# Designing a minibinder against a bacterial toxin

The target is a bacterial toxin, or possibly one domain of it. The binding site spans helices, the edge of a strand region and connecting loops, with a mixture of charged and hydrophobic side chains.

Target sequence: MDILLKKKDEDDSDPYTTANTMLDLDYDTDDVKNEILSLNEKEYMETIKDDRDATRPPFWVFSKTIKKKDVYIKVKIRDKRKNKVFCVSFHYARFPVKNKPYE

Starting minibinder, 94 residues: GEFIEEYEFEGVSDFFFVEVEDDDGEILIRITAARRPNVSEEEFLKALFDALREILAELIERGYRPELSMVFKRSPSGRLFALVYIFVRPASSQ

In silico complex, binder last:
């Protein structure tokens, strides 16, 4: 219970959360989906392994400029045959984005 | 015990963005729900509480003791958001 209050208070003041990013952009989940569908290779940053279990699908990380701010987007591809993509993170970049290998 | 399948509650849905944080065996589920323009606030709230009931029932059935906190906010255009926090500890029988 105290942990929930603590996490909620931390999130309320953190502009780099998914909730606060979506609130600031005035985005619903369709808006997020549309941004993911329009990702291209020049926005790709890196592939990182799941630190909970390296046997799980990796995270594909992109950065997209939306309304003059960089937004981190982390996705997983769970079923390659059906091209299912799940967005795991969608939030403003806390630090400047530097590594886009196909830009 | 087994953690709820890693991505049953994660990802982008019609109404919800679901994120799971694992902090040294303590699981926090964050749900960001944003009302879409073509959905009334009544329909949005019904869908939200239906989903939360299903999530909580599943956690309880698996032997967890979930704790929930929720806050409602409005975006700049007046869009209704719900920010939901579900704290889940692994049960010893899991």
């Amino acid at each position: 219970m105290d942990i929930l209050l603590k996490k909620k208070d931390e999130d309320d003041s953190d502009p780099y959360t998914t909730a606060n990013t979506m609130l600031d952009l005035d985005y619903d989940t369709d808006d997020v989906k549309n941004e993911i569908l329009s990702l291209n290779e020049k926005e790709y940053m890196e592939t990182i392994k799941d630190d909970r279990d390296a046997t799980r699908p990796p995270f594909w990380v992109f950065s997209k400029t939306i309304k003059k701010k960089d937004v981190y987007i982390k996705v997983k591809i769970r079923d390659k045959r059906k091209n299912k993509v799940f967005c795991v993170s969608f939030h403003y970049a806390r630090f400047p984005v530097k590594n886009k290998p196909y830009e | 015990g087994e953690f709820i399948e890693e991505y049953e509650f994660e990802g982008v849905s019609d109404f919800f963005f679901v994120e799971v944080e694992d902090d040294d065996g303590e699981i926090l589920i964050r749900i960001t729900a944003a009302r879409r323009p073509n959905v009334s606030e009544e329909e949005f709230l019904k869908a939200l509480f239906d989903a939360l009931r299903e999530i909580l029932a599943e956690l309880i059935e698996r032997g967890y003791r979930p704790e929930l906190s929720m806050v409602f906010k409005r975006s700049p255009s007046g869009r209704l958001f719900a920010l939901v926090y579900i704290f889940v500890r692994p049960a010893s029988s899991q």

All structures and binding effects here come from computation; none is measured in a laboratory. Each mutant is built on the running best and compared with it. Mutations always refer to the binder.

## 1. p.Ser69Asp

Binder Ser69, in the third strand, rests against target Leu4. The mutant ranks better and becomes the running best.

Asp69 keeps the Leu4 contact and also reaches target Lys8, forming a salt bridge. The gain probably comes from pairing a short acidic side chain with a nearby positive charge at no cost in packing.

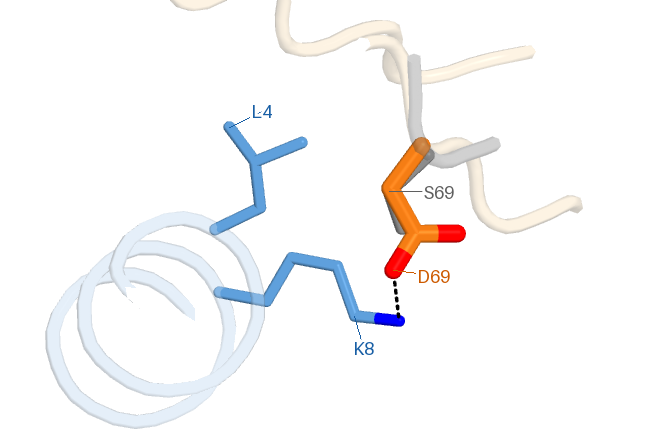
Close-up of p.Ser69Asp, with the old side chain gray, the new one orange, and target Leu4 and Lys8 blue. Throughout, dashed lines are the polar contacts of just the one model drawn; the text follows the consensus of the predictions, so the two can differ.

## 2. p.Phe16Met + p.Ala34Arg

Binder Phe16 only grazes target Thr29, while Ala34 sits against target Asp28. Predicted affinity decreases sharply, and the pair is dropped.

The model cannot place this mutant reliably, so its contacts are unknown. Arginine should suit an acidic neighbor, but may be too large for the space alanine occupies. An effect of Met16 cannot be excluded.

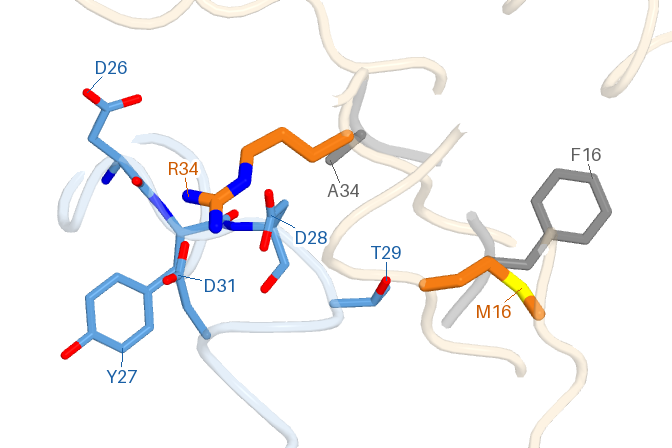
The p.Phe16Met + p.Ala34Arg mutant overlaid on the earlier pose, near target Asp26, Asp28, Thr29 and Asp31.

## 3. p.Asp23Asn + p.Thr32Lys + p.Phe81Leu

Binder Asp23 is marginally in contact with target Lys7. Thr32 lies against target Ala19 and Met22, and Phe81 covers target Met22 and Leu23. This mutant is far less likely to bind, by the model, and is discarded.

No dependable pose emerges. Putting a charge into this hydrophobic patch while shrinking its aromatic cover could be costly, although the individual effects cannot be separated.

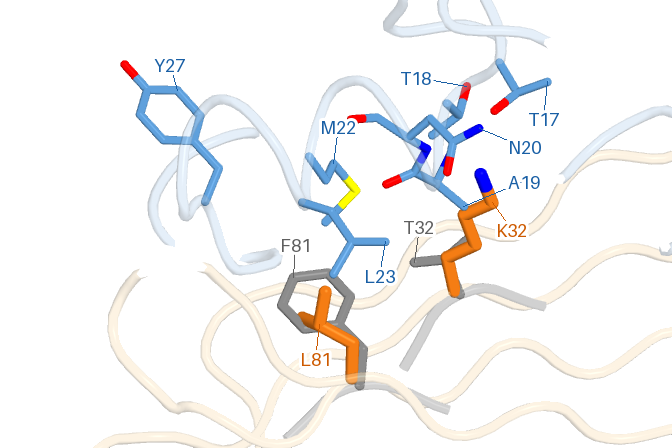
Mutations p.Thr32Lys + p.Phe81Leu overlaid on the earlier pose, with target Ala19, Met22 and Leu23.

## 4. p.Phe9Glu

Binder Phe9, in a loop, just brushes target Phe86. The mutant ranks about the same, so the running best stands.

Glu9 lies against Phe86 and forms a salt bridge with target Arg78. An exposed ion pair on a loop may barely repay the cost of displacing water, so a new contact need not mean a gain.

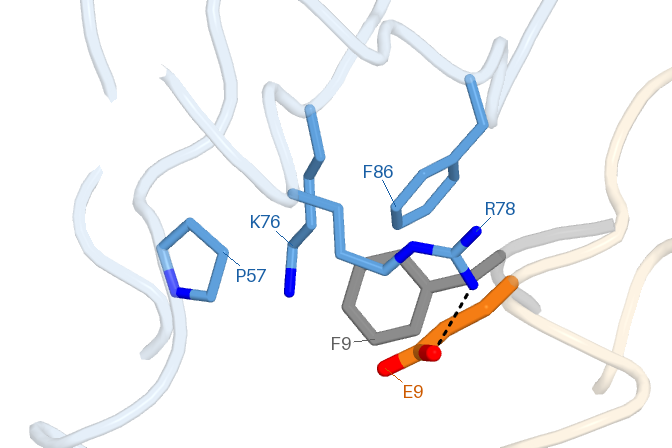
Close-up of p.Phe9Glu beside target Arg78 and Phe86.

## 5. p.Glu5Val + p.Phe17Tyr + p.Glu19Lys

Binder Glu5 forms a salt bridge with target Arg56, and Glu19 hydrogen-bonds to target Thr18. Phe17 nestles among target Thr18, Met22, Val32 and Cys87 through Phe90. The combination is predicted to diminish binding and is not kept.

Val5 has no stable partner. Tyr17 hydrogen-bonds to the backbone of target Val88 and Ser89 but packs less widely, and Lys19 bonds to Ser89 instead of Thr18. Binder Glu21 also loses its salt bridge to target Lys7. The new hydrogen bonds apparently fail to offset these losses.

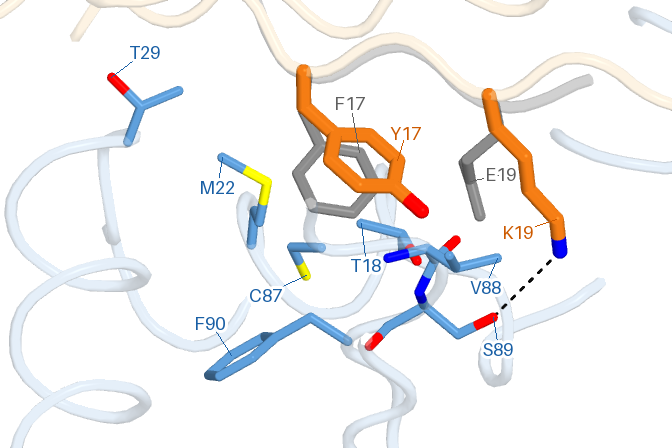
Close-up of p.Phe17Tyr + p.Glu19Lys, with target Thr18, Met22 and Cys87 through Phe90.

## 6. p.Ser75Asp

Binder Ser75 lies against target Asp26 and hydrogen-bonds to it. The mutant is expected to be a much weaker binder and is set aside.

Its placement is too uncertain to give contacts. The likely cause is that a hydrogen-bond donor becomes a negative charge facing another negative charge. The same substitution helps at position 69, where the neighbor is a lysine.

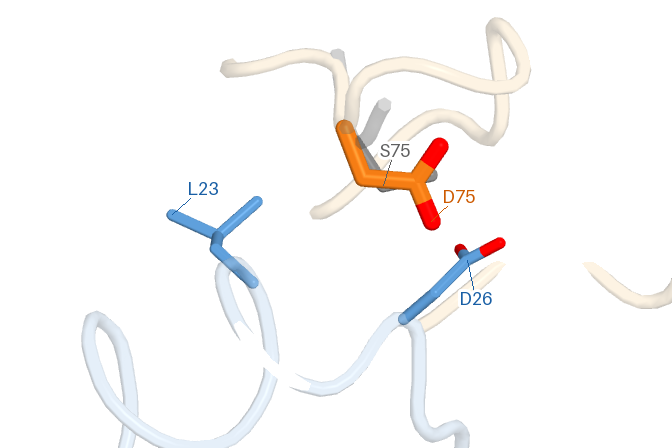
Mutation p.Ser75Asp overlaid on the earlier pose, beside target Leu23 and Asp26.

## 7. p.Ala34Tyr + p.Tyr85Gln + p.Phe87Leu

Binder Ala34 contacts target Asp28. Tyr85 lies along target Lys7, Lys8 and Asp11, hydrogen-bonding to the last, and Phe87 covers target Ile3 and Leu4. The mutant ranks far worse and goes no further.

Again the model finds no convincing arrangement. Crowding at position 34 would fit the earlier arginine result, but removing aromatic rings from the target helix could matter as much.

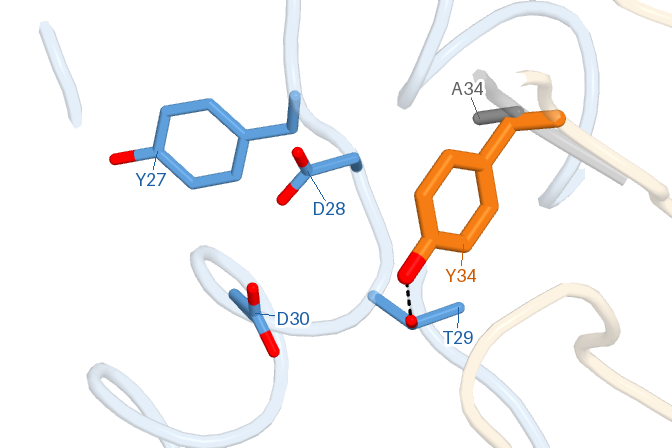
Close-up of p.Ala34Tyr near target Tyr27, Asp28, Thr29 and Asp30.

## 8. p.Phe16Gly + p.Asp22Glu + p.Arg36Leu

Binder Phe16 and Asp22 make only glancing contact with target Thr29 and Arg52, respectively. Arg36 rests on target Asp28 and forms a salt bridge with target Asp30. Predicted affinity increases, and all three mutations enter the running best.

Gly16 remains peripheral, Glu22 has no steady partner, and Leu36 keeps the Asp28 contact without the salt bridge. Elsewhere, binder Tyr7 settles against target Arg78 and Phe86, while binder Val12 and Ser13 lose contacts. A loop rearrangement may be responsible, but no single mutation can take the credit.

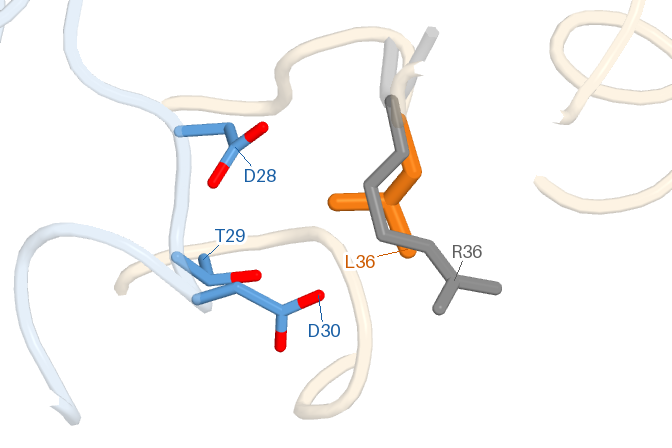
Close-up of p.Arg36Leu with target Asp28, Thr29 and Asp30.

## 9. p.Leu83Ile

Binder Leu83 sits on target Ala19. Predicted affinity is essentially unchanged, and the mutation is not adopted.

Ile83 makes the same contact, though binder Ser75 no longer packs against target Asp26. This spot seems to accept either shape of medium hydrophobic side chain.

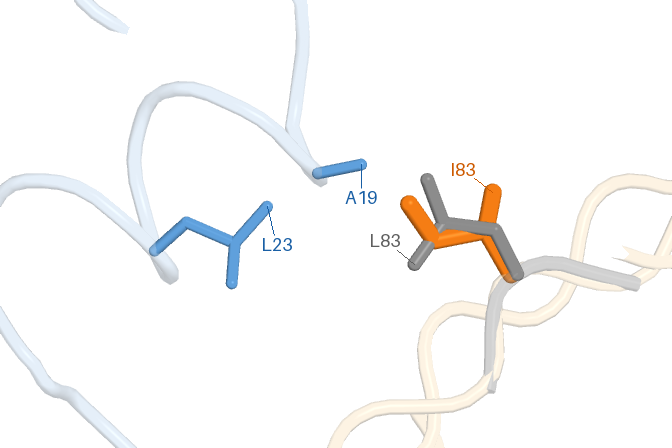
Close-up of p.Leu83Ile with target Ala19 and Leu23.

## 10. p.Arg35Tyr

Binder Arg35, in a loop, scarcely reaches target Asp28. The mutant is less likely to bind, by the model, so the running best is retained.

Tyr35 is equally peripheral, and local contacts do not explain the result. Farther away, packing shifts and binder Glu21 loses its salt bridge to target Lys7. Arg35 may help through longer-range attraction to the acidic patch around Asp28.

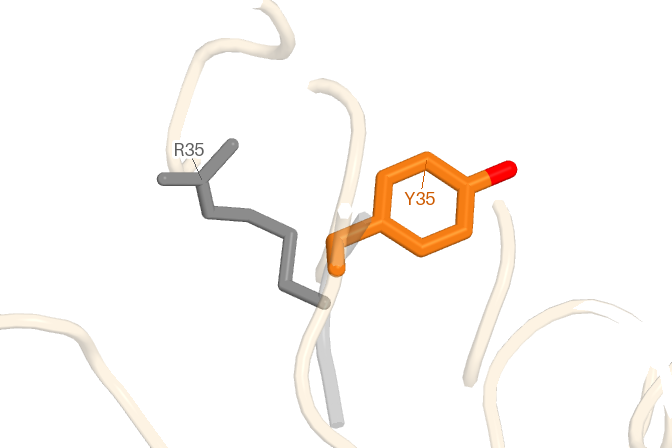
Close-up of p.Arg35Tyr, with no target residue near enough to be drawn.

## 11. p.Glu22Asn + p.Glu67Tyr + p.Tyr85Phe

Binder Glu22 has no consistent partner, and Glu67 lies near the like-charged target Asp2. Tyr85 contacts target Lys7 and Lys8 and hydrogen-bonds to target Asp11. Together the mutations are predicted to diminish binding greatly, and none is kept.

Asn22 grazes target Arg52, and Tyr67 packs against target Leu4. Phe85 still touches Lys8 and Asp11, but loses Lys7 and has no hydroxyl for the hydrogen bond. That loss is a plausible cause, although binder Tyr7 also leaves target Arg78 and Phe86.

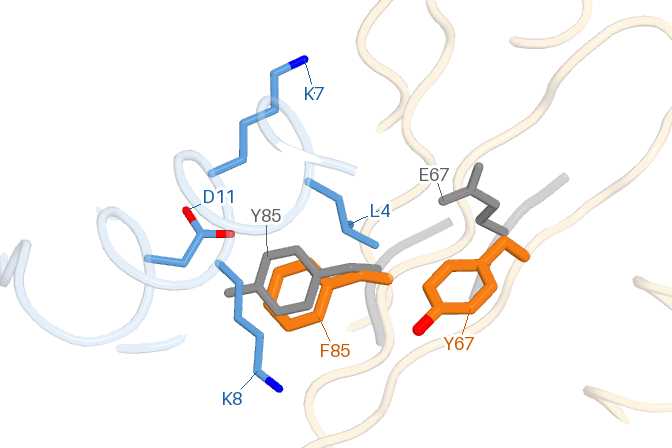
Close-up of p.Glu67Tyr + p.Tyr85Phe with target Leu4, Lys7, Lys8 and Asp11.

## 12. p.Ser13Pro + p.Leu68Met

Binder Ser13 and Leu68 lie at the fringe, near target Thr29 and Leu4, respectively. The mutant ranks level with the running best and does not replace it.

Both new residues remain marginal. Binder Val12 gains contacts with target Thr29 and Lys33, while binder Tyr7 and Phe17 lose some packing. These changes may simply cancel.

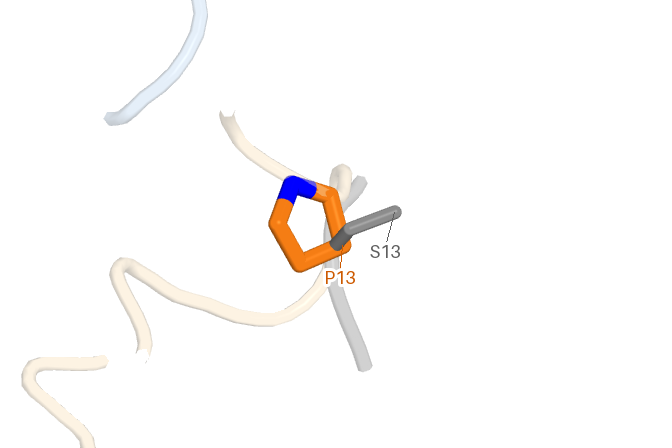
Close-up of p.Ser13Pro, which has no target residue within drawing range.

## 13. p.Glu6Arg + p.Asp14Pro + p.Phe81Leu

Binder Glu6 touches target Val88, the backbone of Asp14 hydrogen-bonds to target Thr29, and Phe81 spans target Met22 and Leu23. The model makes this mutant a much weaker binder, and it is rejected.

Arg6 and Pro14 have no steady contacts, and Leu81 reaches only Leu23. Binder Tyr7 also loses its packing. Proline's constrained backbone and leucine's smaller surface could both contribute.

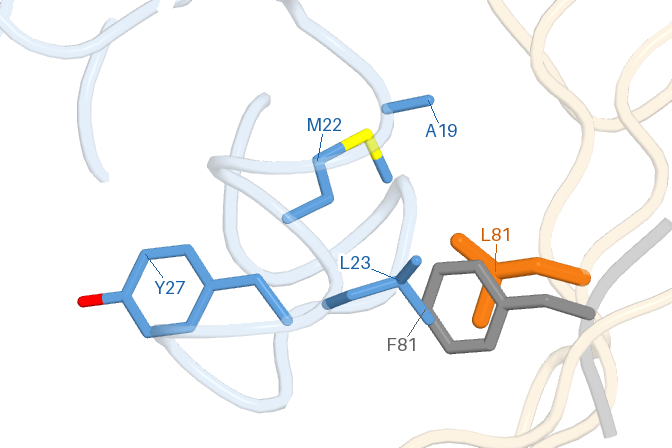
Close-up of p.Phe81Leu with target Ala19, Met22, Leu23 and Tyr27.

## 14. p.Glu2Lys + p.Tyr7Glu + p.Phe81Lys

Binder Glu2 makes no lasting contact. Tyr7 lies on target Arg78 and Phe86, and Phe81 on target Met22 and Leu23. Predicted affinity decreases steeply, leaving the running best unchanged.

Lys2 stays free, and Glu7 retains only Phe86. Lys81 touches Leu23 and hydrogen-bonds to the backbone of target Met22 and Tyr27, while binder Phe17 shifts away from several partners. Polar bonds seem a poor substitute for aromatic packing here, though Phe81 is never changed alone.

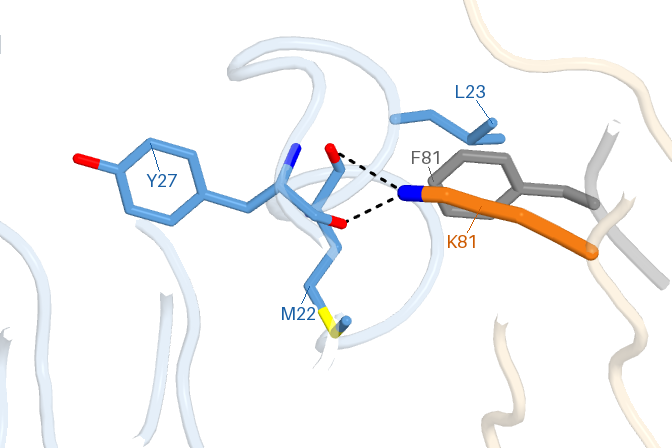
Close-up of p.Phe81Lys with target Met22, Leu23 and Tyr27.

## 15. p.Glu5Ala + p.Asp69Asn + p.Arg79Trp

Binder Glu5 pairs with target Arg56, and Asp69 with target Lys8. Arg79 forms salt bridges with target Asp26, Asp28 and Asp31, and hydrogen-bonds to the Asp26 backbone. This mutant ranks much worse and is abandoned.

Ala5 loses contact, Asn69 touches only target Leu4, and Trp79 merely lies against Asp26 and Asp28. Each mutation removes a complementary charge, which probably explains the decline.

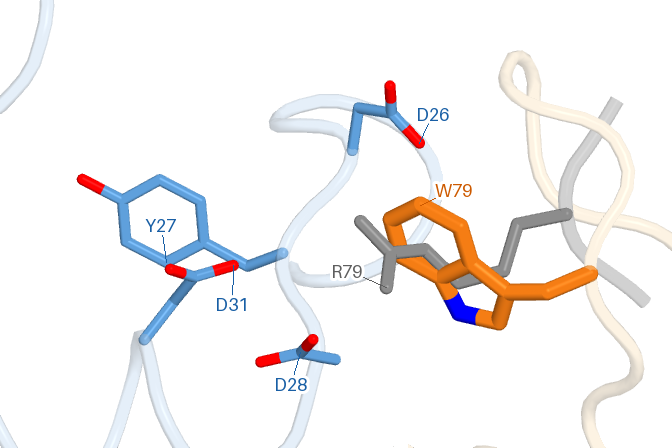
Close-up of p.Arg79Trp with target Asp26, Tyr27, Asp28 and Asp31.

## 16. p.Phe15Leu + p.Gly16Phe + p.Leu68Pro

Binder Phe15 and Gly16 only skim target Thr29, as Leu68 does target Leu4. The mutant is expected to be a weaker binder and is not carried forward.

Leu15 and Phe16 remain marginal, and Pro68 has no stable contact. Neighboring binder Asp69 loses its packing on Leu4, amid other shifts. Proline may distort the third strand, but the direct contacts offer little explanation.

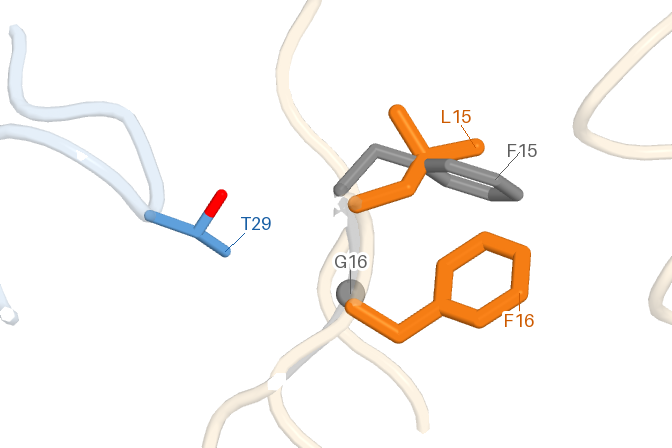
Close-up of p.Phe15Leu + p.Gly16Phe near target Thr29.

## 17. p.Phe17Leu + p.Pro37Arg

Binder Phe17 contacts target Thr18, Met22, Val32 and Cys87 through Phe90, while Pro37 hardly touches target Asp28. The pair is predicted to boost binding and joins the running best.

Leu17 keeps a smaller footprint on Thr18, Cys87 and Val88. Arg37 forms salt bridges with target Asp28 and Asp31, although binder Arg79 loses its hydrogen bond to the target Asp26 backbone. Binder Phe3, Glu10 and Glu22 gain contacts with target Arg56, Arg78 and Arg52, respectively. Added positive charge at the acidic patch is an appealing explanation, but neither mutation is tested alone.

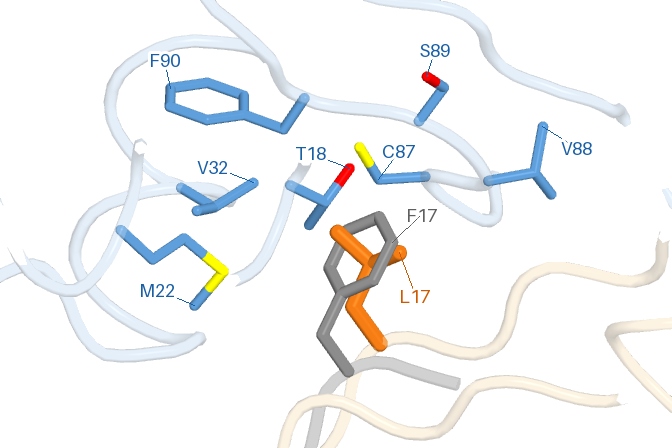
Close-up of p.Phe17Leu with target Thr18, Met22, Val32 and Cys87 through Phe90.

## What this target wants from a binder

The overall best design carries p.Phe16Gly + p.Phe17Leu + p.Asp22Glu + p.Arg36Leu + p.Pro37Arg + p.Ser69Asp. It ranks far better than the start, and its interface is predicted with confidence.

Final sequence: GEFIEEYEFEGVSDFGLVEVEEDDGEILIRITAARLRNVSEEEFLKALFDALREILAELIERGYRPELDMVFKRSPSGRLFALVYIFVRPASSQ

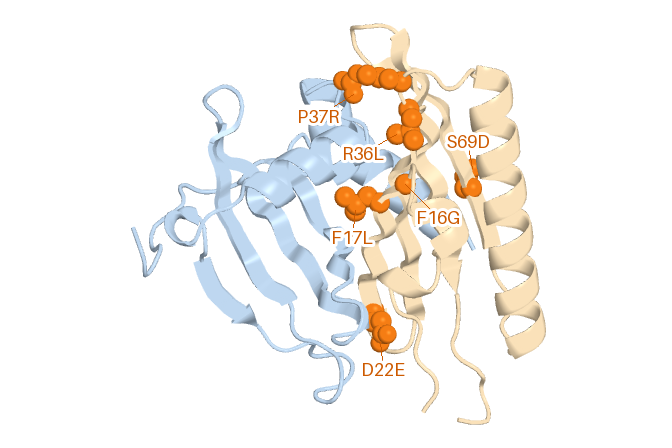
The final complex, with the target pale blue, the binder pale orange, and side chains that differ from the start as orange spheres.

The predictions favor matching charge patch by patch. The target's Asp26, Asp28 and Asp31 suit arginines at binder positions 37 and 79, with hydroxyl donors at 75 and 77. Target Lys7, Lys8 and Arg56 suit acidic residues at binder positions 21, 69 and 5. The clearest evidence comes from single mutations: aspartate is favored at 69 and strongly disfavored at 75.

Between the charges, the predictions favor hydrophobic cover: binder Phe81 over target Met22 and Leu23, Phe87 over target Ile3 and Leu4, and leucine or isoleucine at 83 over target Ala19. Binder Tyr85 adds a hydrogen bond to target Asp11, Tyr7 covers target Arg78 and Phe86, and leucine suffices at 17 alongside Arg37.

Beyond placing an acid against target Asp26, the changes to avoid are bulk at binder position 34, lysine at 32 or 81, and loss of the rings at 81, 85 and 87. These warnings are more tentative, because each comes from mutants with several changes at once.